A binder for this site must satisfy two kinds of chemistry at once. The surface carries basic side chains that call for acidic partners, yet between them lie nonpolar and aromatic patches that reward close, dry packing. An exposed strand also offers its backbone for pairing, which demands that a binder loop lie close along it. The target is the Mut7-C RNAse domain-containing protein from Desulfatibacillum, and the binder is a nanobody. Every structure and outcome below is a model's computed reading of the interface; none is a laboratory measurement.

Target sequence: MDPLLAVDRSMGRLAKWLRLLGYDTVFDPGMGDREFLSLAEQGRILITRTRALFGKAGEARMVEIVDGDPKVQLAETVKRLGLRIDRSKAFGRCIRCNVPVEPIERERAANRVPDYVFETHQDFAHCPRCKRIYWRGSHQNKGLAMLESVI
Starting nanobody: QVQLVESGGGLAKPGGSLRLSCVATGTIPRPHGSGWYRQAPGKDRELVAEITSRGRTIYADSVKGRFTISRDDAKNAVYLQMSDLKSEDTAVYYCNIVSFKSGGGYAEYDEYWGQGTRVTVSS

Structure prediction before any mutation:
């Protein structure tokens, strides 16, 4: 079963990448420390650069990330949590809304993606909250290749 | 800021014709899809027609064969030719243009809407 994650306020790019890999990742730059710590009650692993928060969520698992470089942050997170890149889960979750994307008829994407994407892809999904359109195909490999190179 | 300006609405008799125009007042980055929607009093806004940048068209069943959507990319304009008008076509008509930004494996889009042009079909 995949872990449930929460990422503190200063690591927005890490949160986006974890969502892109398909992990349920809470991130809100406006969230205060008390609310962040309370996410442990949902069974979330708390990922933070803030040492002062460490140990304040009782027995919750917390991971301290020291480095400011988002690529190093991702590599360290993946290593410590034993995360795997699963291509079947990649791009299955909205990077903004943190919800699963839903398949849509190809024709509904025609006015919502670049022409070259529409012409080269058959399968589309959307976020039911923010309406972003996602697609799967061979050129997703560029985004996945970057993430795979970090790990 | 970009605004869409609709024109061409007005009063028509049943069986008559009108041509709606929609022109952007500024530059829309990467314009892609365009459409016309309408809202009759007390009803939700509904699709009338859409046209993609490659010319694929989609029409609501209620207007097929009577309305034709077209676009002129050089003028940043979208048109709706309405023929054989019926009283149920009475509504405020809104133009929509979609532009997009894309990332690896996803797209975000912005929608631009006009203020509307009223079409009234009465005997």
């Amino acid at each position: 079963m995949d872990p449930l994650l929460a990422v503190d306020r200063s690591m927005g790019r890490l949160a986006k990448w974890l969502r892109l890999l398909g992990y349920d990742t809470v991130f809100d730059p406006g969230m205060g420390d008390r609310e962040f710590l309370s996410l442990a009650e949902q069974g979330r692993i708390l990922i933070t650069r803030t040492r002062a928060l460490f140990g304040k969520a009782g027995e919750a698992r917390m991971v301290e990330i020291v480095d400011g470089d988002p690529k190093v942050q991702l590599a360290e997170t993946v290593k410590r949590l034993g995360l795997r890149i699963d291509r079947s889960k990649a791009f299955g979750r909205c990077i903004r809304c943190n919800v699963p994307v839903e398949p849509i008829e190809r024709e509904r994407a025609a006015n919502r993606v670049p022409d070259y994407v529409f012409e080269t892809h058959q399968d589309f999904a959307h976020c039911p909250r923010c309406k972003r359109i996602y697609w799967r195909g061979s050129h997703q490999n560029k985004g996945l290749a970057m993430l795979e190179s970090v790990i | 800021q970009v605004q869409l300006v609709e024109s061409g609405g007005g009063l028509a008799k049943p069986g008559g014709s009108l041509r709606l125009s929609c022109v952007a007042t500024g530059t829309i980055p990467r314009p892609h899809g365009s459409g016309w929607y309408r809202q009759a009093p007390g009803k939700d806004r509904e699709l009338v027609a859409e046209i993609t940048s490659r010319g694929r068209t989609i029409y609501a069943d209620s207007v097929k064969g009577r309305f034709t959507i077209s676009r002129d990319d050089a003028k940043n304009a979208v048109y709706l030719q309405m023929s054989d008008l019926k009283s149920e076509d009475t509504a405020v008509y809104y133009c929509n243009i979609v532009s997009f930004k894309s990332g690896g494996g996803y797209a975000e889009y912005d929608e631009y809407w006009g203020q509307g042009t009223r079409v009234t079909v009465s005997s």

Numbering runs sequentially along each chain. On the target, the site combines a helix and loop (Glu107 to Phe118) with a strand (Lys131 to Trp135). In the starting model, the nanobody's third CDR loop does most of the work: Gly105 and Ala107 pair through their backbones with the target's Trp135 and Ile133, Tyr106 covers Ile95, Arg132 and Tyr134, and Glu108 and Glu111 face Arg132 and Arg112. The first two CDR loops reach the helix side. Each step edits the parent, meaning the best design so far.

## Step 1: valine in place of Ser102

Judged against the parent, the valine variant's hold on the target is predicted to be firmer, and the edit is carried forward. Ser102, in the third CDR loop, only grazes the target's Pro114. Val102 rests firmly against Pro114 and Trp135, probably because a nonpolar side chain suits these nonpolar neighbors better than a hydroxyl does.

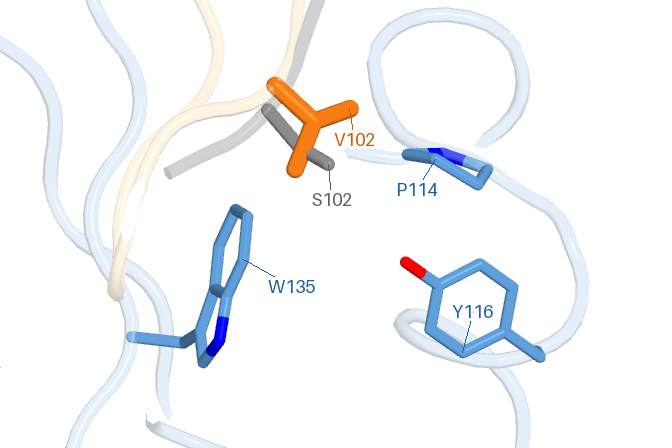
Valine in place of Ser102 (new side chain orange, old one gray) beside the target's Pro114, Tyr116 and Trp135 (blue). Each close-up shows one of several predicted models, with close polar atoms joined by dashes; the text goes by what most predictions agree on, which may be fewer bonds.

## Step 2: tyrosine in place of Ala107

As a variant of the parent, the tyrosine edit is predicted to be a far weaker binder of the target, and the parent stays. Ala107 pairs through its backbone with the target's Ile133 and lies against Trp135. With Tyr107 the model offers no interface it can trust; the likely problem is a large side chain where a small one fits.

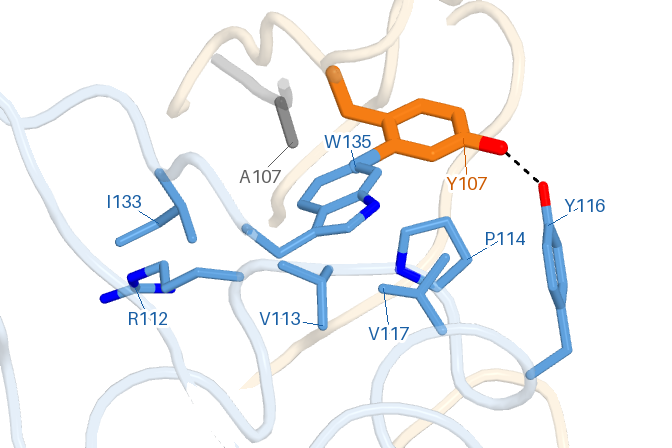
Tyrosine in place of Ala107, near the target's Val113, Pro114, Ile133 and Trp135.

## Step 3: tryptophan in place of Ala107

Relative to the parent, the tryptophan edit probably binds much worse, according to the prediction, and it is set aside. The same alanine contacts with the target's Ile133 and Trp135 are at stake, and again no reliable placement emerges. Trp107 is bulkier still, so crowding remains a reasonable inference.

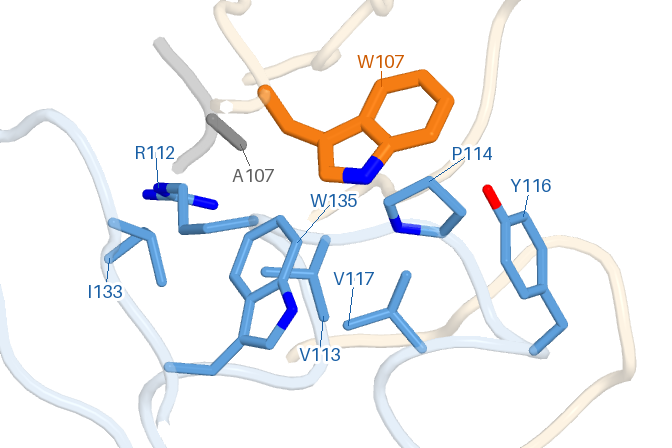
Tryptophan in place of Ala107, near the target's Val113, Pro114, Ile133 and Trp135.

## Step 4: glycine in place of Ala107

Basically, the glycine edit pushes predicted binding sharply downward, and the parent is kept. Gly107 removes only a methyl group, yet the model loses confidence in the whole interface. Glycine lacks the side chain that touches the target's Trp135 and makes the backbone more flexible, which may disfavor the pairing with Ile133.

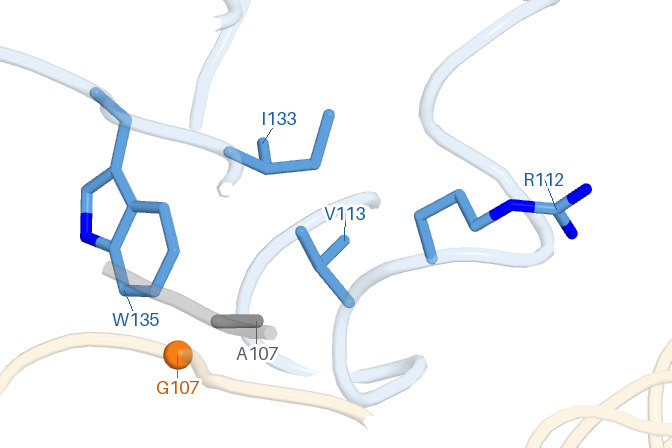
Glycine in place of Ala107, near the target's Arg112, Val113, Ile133 and Trp135.

## Step 5: lysine in place of Arg56

Judged against the parent, the lysine variant's hold on the target is predicted to be looser, and the edit is dropped. Arg56, in the second CDR loop, lies against the target's Phe118. Lys56 instead forms a salt bridge with the target's Glu119, while the nanobody's Glu111 loses its bridge to Lys131. Arginine's flat, broad end group probably suits an aromatic ring better than lysine's amine.

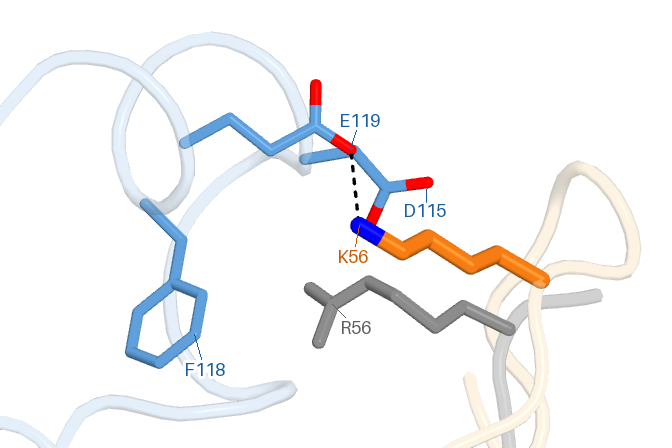
Lysine in place of Arg56, near the target's Asp115, Phe118 and Glu119.

## Step 6: methionine in place of Ala107

As a variant of the parent, the methionine edit is predicted to be a far weaker binder of the target, and it goes no further. Met107 is flexible and nonpolar rather than aromatic, but the model still finds no dependable interface to replace alanine's contacts with the target's Ile133 and Trp135. Size again looks the likelier obstacle.

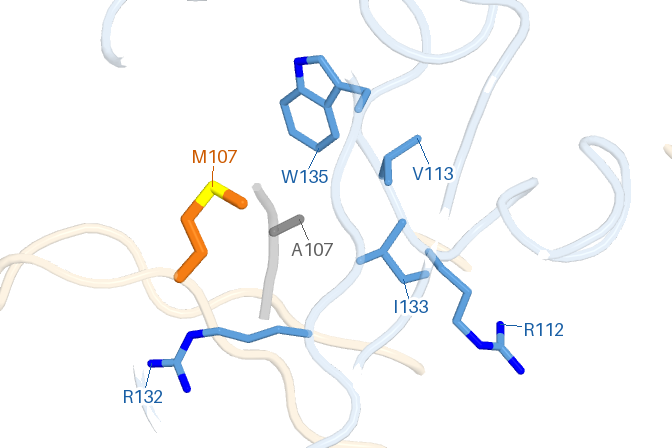
Methionine in place of Ala107, laid onto the earlier design's pose, near the target's Val113, Ile133 and Trp135.

## Step 7: aspartate in place of Glu111

Relative to the parent, the aspartate edit probably binds better, by the model's estimate, and it joins the parent. Glu111 bridges the target's Arg112 and Lys131; Asp111 keeps only the bridge to Lys131. Meanwhile the nanobody's Tyr109 gains backbone pairing with Lys131. The shorter acid may let the loop settle closer to the strand, a gain that outweighs one lost bridge.

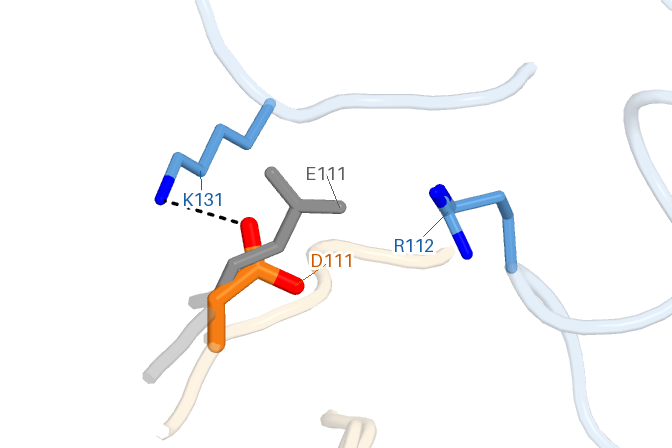
Aspartate in place of Glu111, near the target's Arg112 and Lys131.

## Step 8: isoleucine in place of Tyr109

Basically, the isoleucine edit pushes predicted binding sharply downward, so the parent is unchanged. Tyr109 covers the target's Arg112, Lys131 and Ile133 and pairs with Lys131 through its backbone. Ile109 keeps only Arg112, and the neighboring Asp111 loses its bridge to Lys131. Isoleucine is smaller and has no aromatic ring, so it probably cannot cover the same surface.

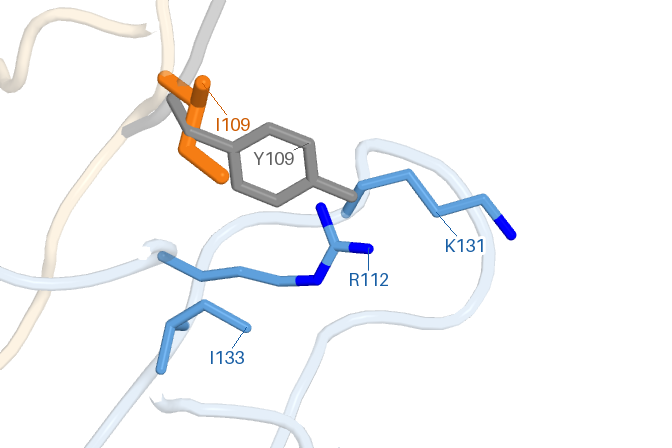
Isoleucine in place of Tyr109, near the target's Arg112, Lys131 and Ile133.

## Step 9: isoleucine in place of Phe100

Judged against the parent, the isoleucine variant's hold on the target is predicted to be firmer, and the edit is carried forward. Phe100 packs against the target's Asn111, Arg112, Val113 and Pro114; Ile100 gives up only Asn111. The nanobody's His32 then takes up Asn111, Pro114 and the backbone of Val113, perhaps because the smaller side chain leaves it room. The cost is three polar links, from Tyr37 and Glu50 to Arg112 and from Asp111 to Lys131.

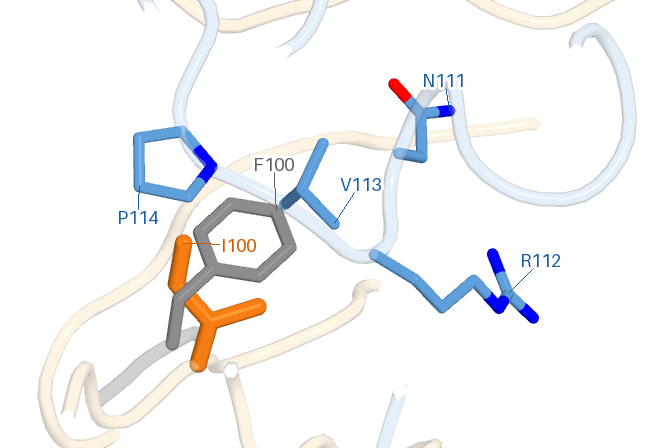
Isoleucine in place of Phe100, near the target's Asn111, Arg112, Val113 and Pro114.

## Step 10: tryptophan in place of Asp110

As a variant of the parent, the tryptophan edit is predicted to be about as effective a binder of the target, and the parent stays. Asp110 makes only slight contact with the target's Lys131, and Trp110 makes no lasting contact at all. With so little resting on this side chain, its identity probably matters little.

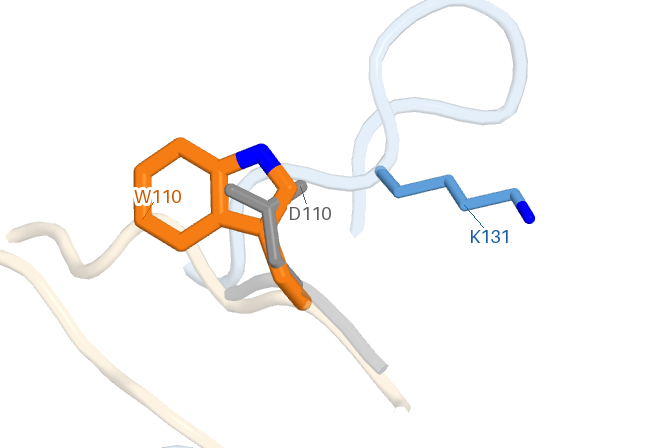
Tryptophan in place of Asp110, near the target's Lys131.

## Step 11: leucine in place of Ile58 and aspartate in place of Glu108

Relative to the parent, the paired edit probably binds better, on the model's reckoning, and both changes are carried forward. Ile58 only brushes the target's Ala110, and Leu58 loses even that. Asp108 keeps Glu108's salt bridges to the target's Arg96 and Arg132, though not its packing on Arg132. Some contacts from His32 and Arg54 also vanish, so the contacts do not explain the gain, and neither edit can be credited alone.

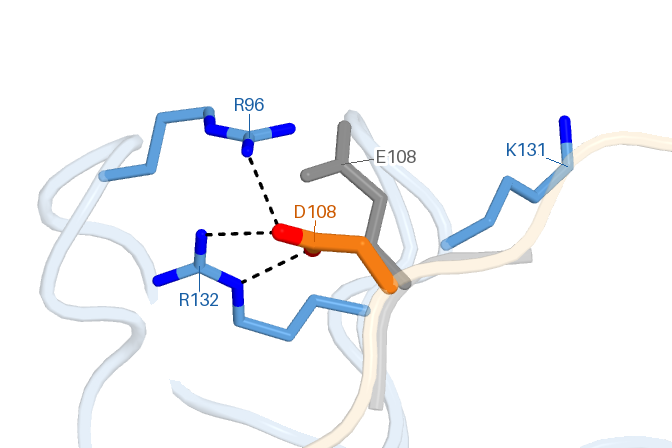
Aspartate in place of Glu108, near the target's Arg96, Lys131 and Arg132.

## Step 12: histidine in place of Tyr106

Basically, the histidine edit pushes predicted binding nowhere to speak of, and the parent is kept. Tyr106 lies across the target's Ile95, Arg132 and Tyr134, and His106 covers the same three. Both side chains are aromatic and flat, which probably makes them interchangeable here.

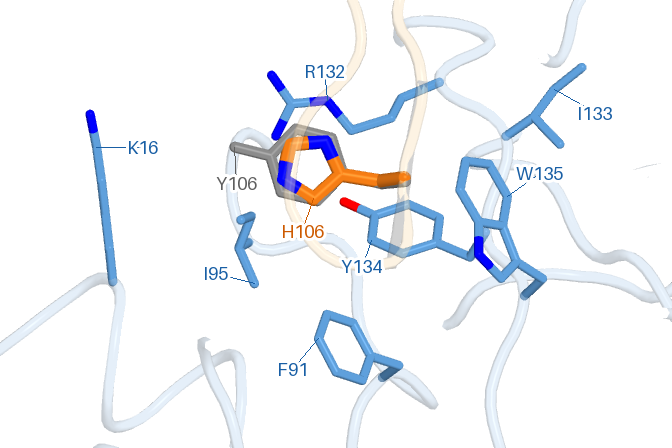
Histidine in place of Tyr106, near the target's Ile95, Arg132 and Tyr134.

## Step 13: arginine in place of Pro31 and isoleucine in place of Tyr109

Judged against the parent, the double variant's hold on the target is predicted to be looser, and neither edit is kept. Arg31 gains packing on the target's Pro114, where Pro31 has no lasting contact. Ile109 keeps Arg112 and Ile133 but gives up Lys131, and His32 loses Asn111 and the backbone of Val113. Step 8 makes the loss of Tyr109 a plausible cause, but the share due to Arg31 is unknown.

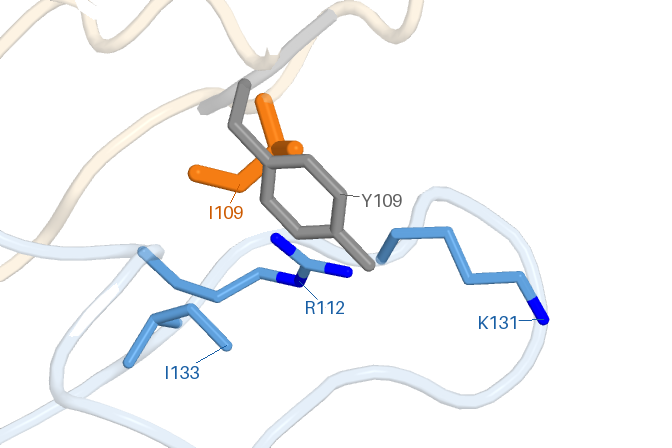
Isoleucine in place of Tyr109, near the target's Arg112, Lys131 and Ile133.

## Step 14: valine in place of Gly33

As a variant of the parent, the valine edit is predicted to be a weaker binder of the target, and it is dropped. Gly33, in the first CDR loop, skims the target's Asn111; Val33 skims Asn111 and Arg112. Around it, His32 and the backbone of Ser34 lose their holds on Asn111, and His32 also loses Val113. New polar links from Glu50 and Arg54 do not compensate. The added bulk probably disturbs this stretch of loop.

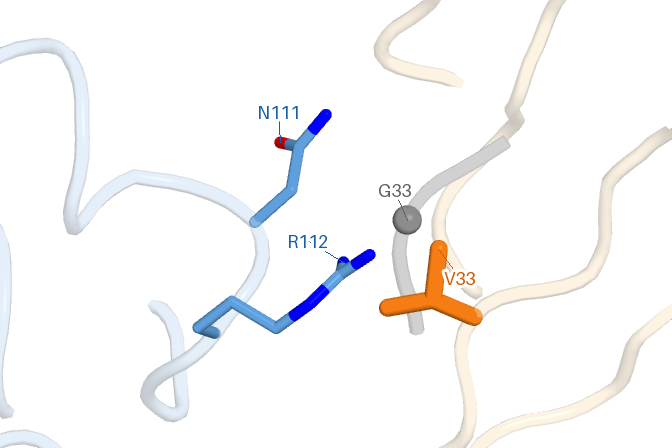
Valine in place of Gly33, near the target's Asn111 and Arg112.

## Step 15: glutamate in place of Val98

Relative to the parent, the glutamate edit probably binds much worse, as the model sees it, and the parent stays. Val98 packs against the target's Arg112, so an acid might seem a natural partner. Yet the model produces no trustworthy interface for Glu98, and without one the contacts cannot say why.

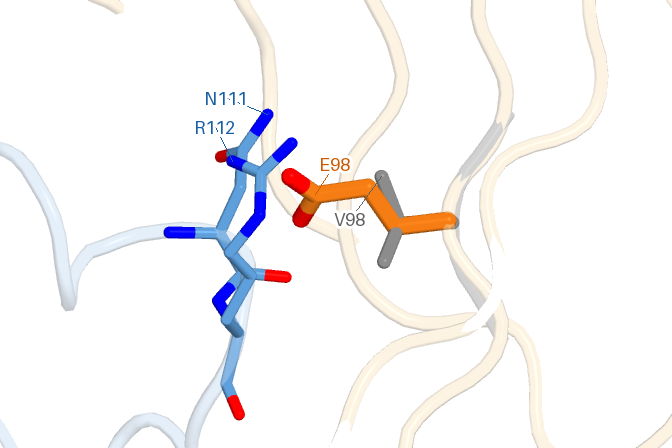
Glutamate in place of Val98, laid onto the earlier design's pose, near the target's Asn111 and Arg112.

## Step 16: phenylalanine in place of Ala107

Basically, the phenylalanine edit pushes predicted binding sharply downward, and it is rejected. Here the interface is visible: Phe107 keeps the backbone pairing with the target's Ile133 and adds packing on Val113, Pro114 and Val117. However, Val102 loses Pro114 and Gly105 loses its backbone pairing with Trp135. The large ring probably gains its own contacts by displacing its neighbors'.

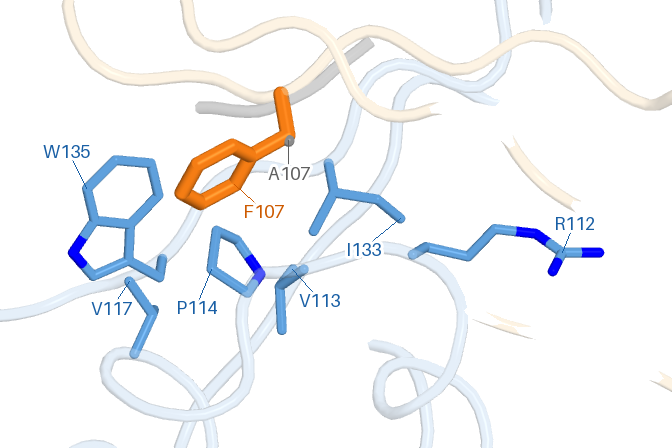
Phenylalanine in place of Ala107, near the target's Val113, Pro114, Val117, Ile133 and Trp135.

## Step 17: aspartate in place of Asn96

Judged against the parent, the aspartate variant's hold on the target is predicted to be looser, so the parent is unchanged. Asn96 barely meets the target's Arg112, whereas Asp96 forms a salt bridge with it. His32 and Ala107 gain packing too, so the contacts alone do not explain the loss.

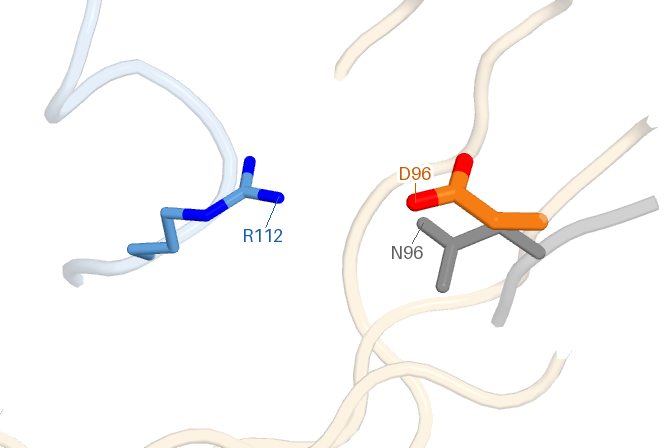
Aspartate in place of Asn96, near the target's Arg112.

## Step 18: glutamine in place of Glu50

As a variant of the parent, the glutamine edit is predicted to be about as effective a binder of the target, and the parent remains. Glu50 hydrogen-bonds to the target's Asn111 and packs against it; Gln50 keeps the packing alone. The negative charge is probably not essential here.

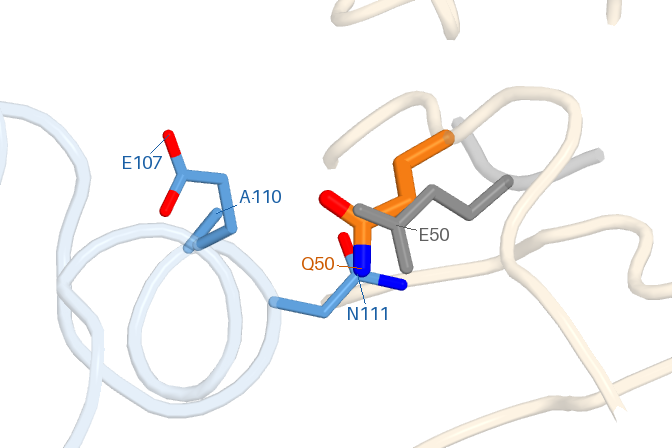
Glutamine in place of Glu50, near the target's Glu107, Ala110 and Asn111.

## What this target wants from a binder

The best design overall is the parent left standing after Step 11. It carries valine at 102, aspartate at 111 and 108, isoleucine at 100 and leucine at 58, and it is predicted to bind far better than the starting nanobody, through an interface modelled with moderate confidence.

Final nanobody: QVQLVESGGGLAKPGGSLRLSCVATGTIPRPHGSGWYRQAPGKDRELVAEITSRGRTLYADSVKGRFTISRDDAKNAVYLQMSDLKSEDTAVYYCNIVSIKVGGGYADYDDYWGQGTRVTVSS

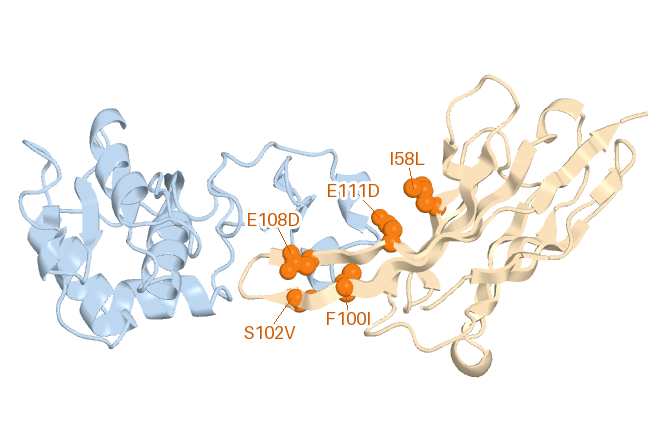
The whole final complex, with the target pale blue, the binder pale orange, and the side chains that differ from the start shown as orange spheres.

The predictions favor a third CDR loop that lies close along the target's strand. Position 107 is the strictest: alanine is preferred to glycine and to every larger side chain tried, and contacts gained there do not make up for disturbed neighbors. Position 109 favors tyrosine, which spans the target's Arg112, Lys131 and Ile133, over isoleucine. Position 106 accepts tyrosine or histidine against Ile95, Arg132 and Tyr134.

Around the target's Val113 and Pro114, compact nonpolar side chains do well: isoleucine at 100 and valine at 102. Acids are useful in particular places. Aspartate is favored over glutamate at 111; at 108 it keeps the bridges to Arg96 and Arg132, though its benefit cannot be separated from that of leucine at 58. Extra acids toward Arg112, at 96 or 98, are predicted to hurt, so a basic residue on the target is not in itself a reason to add a negative charge.

On the helix side, arginine at 56 is preferred to lysine, and glycine at 33 to valine. Positions 50 and 110 tolerate the changes tried, which makes them poor places to look for large gains.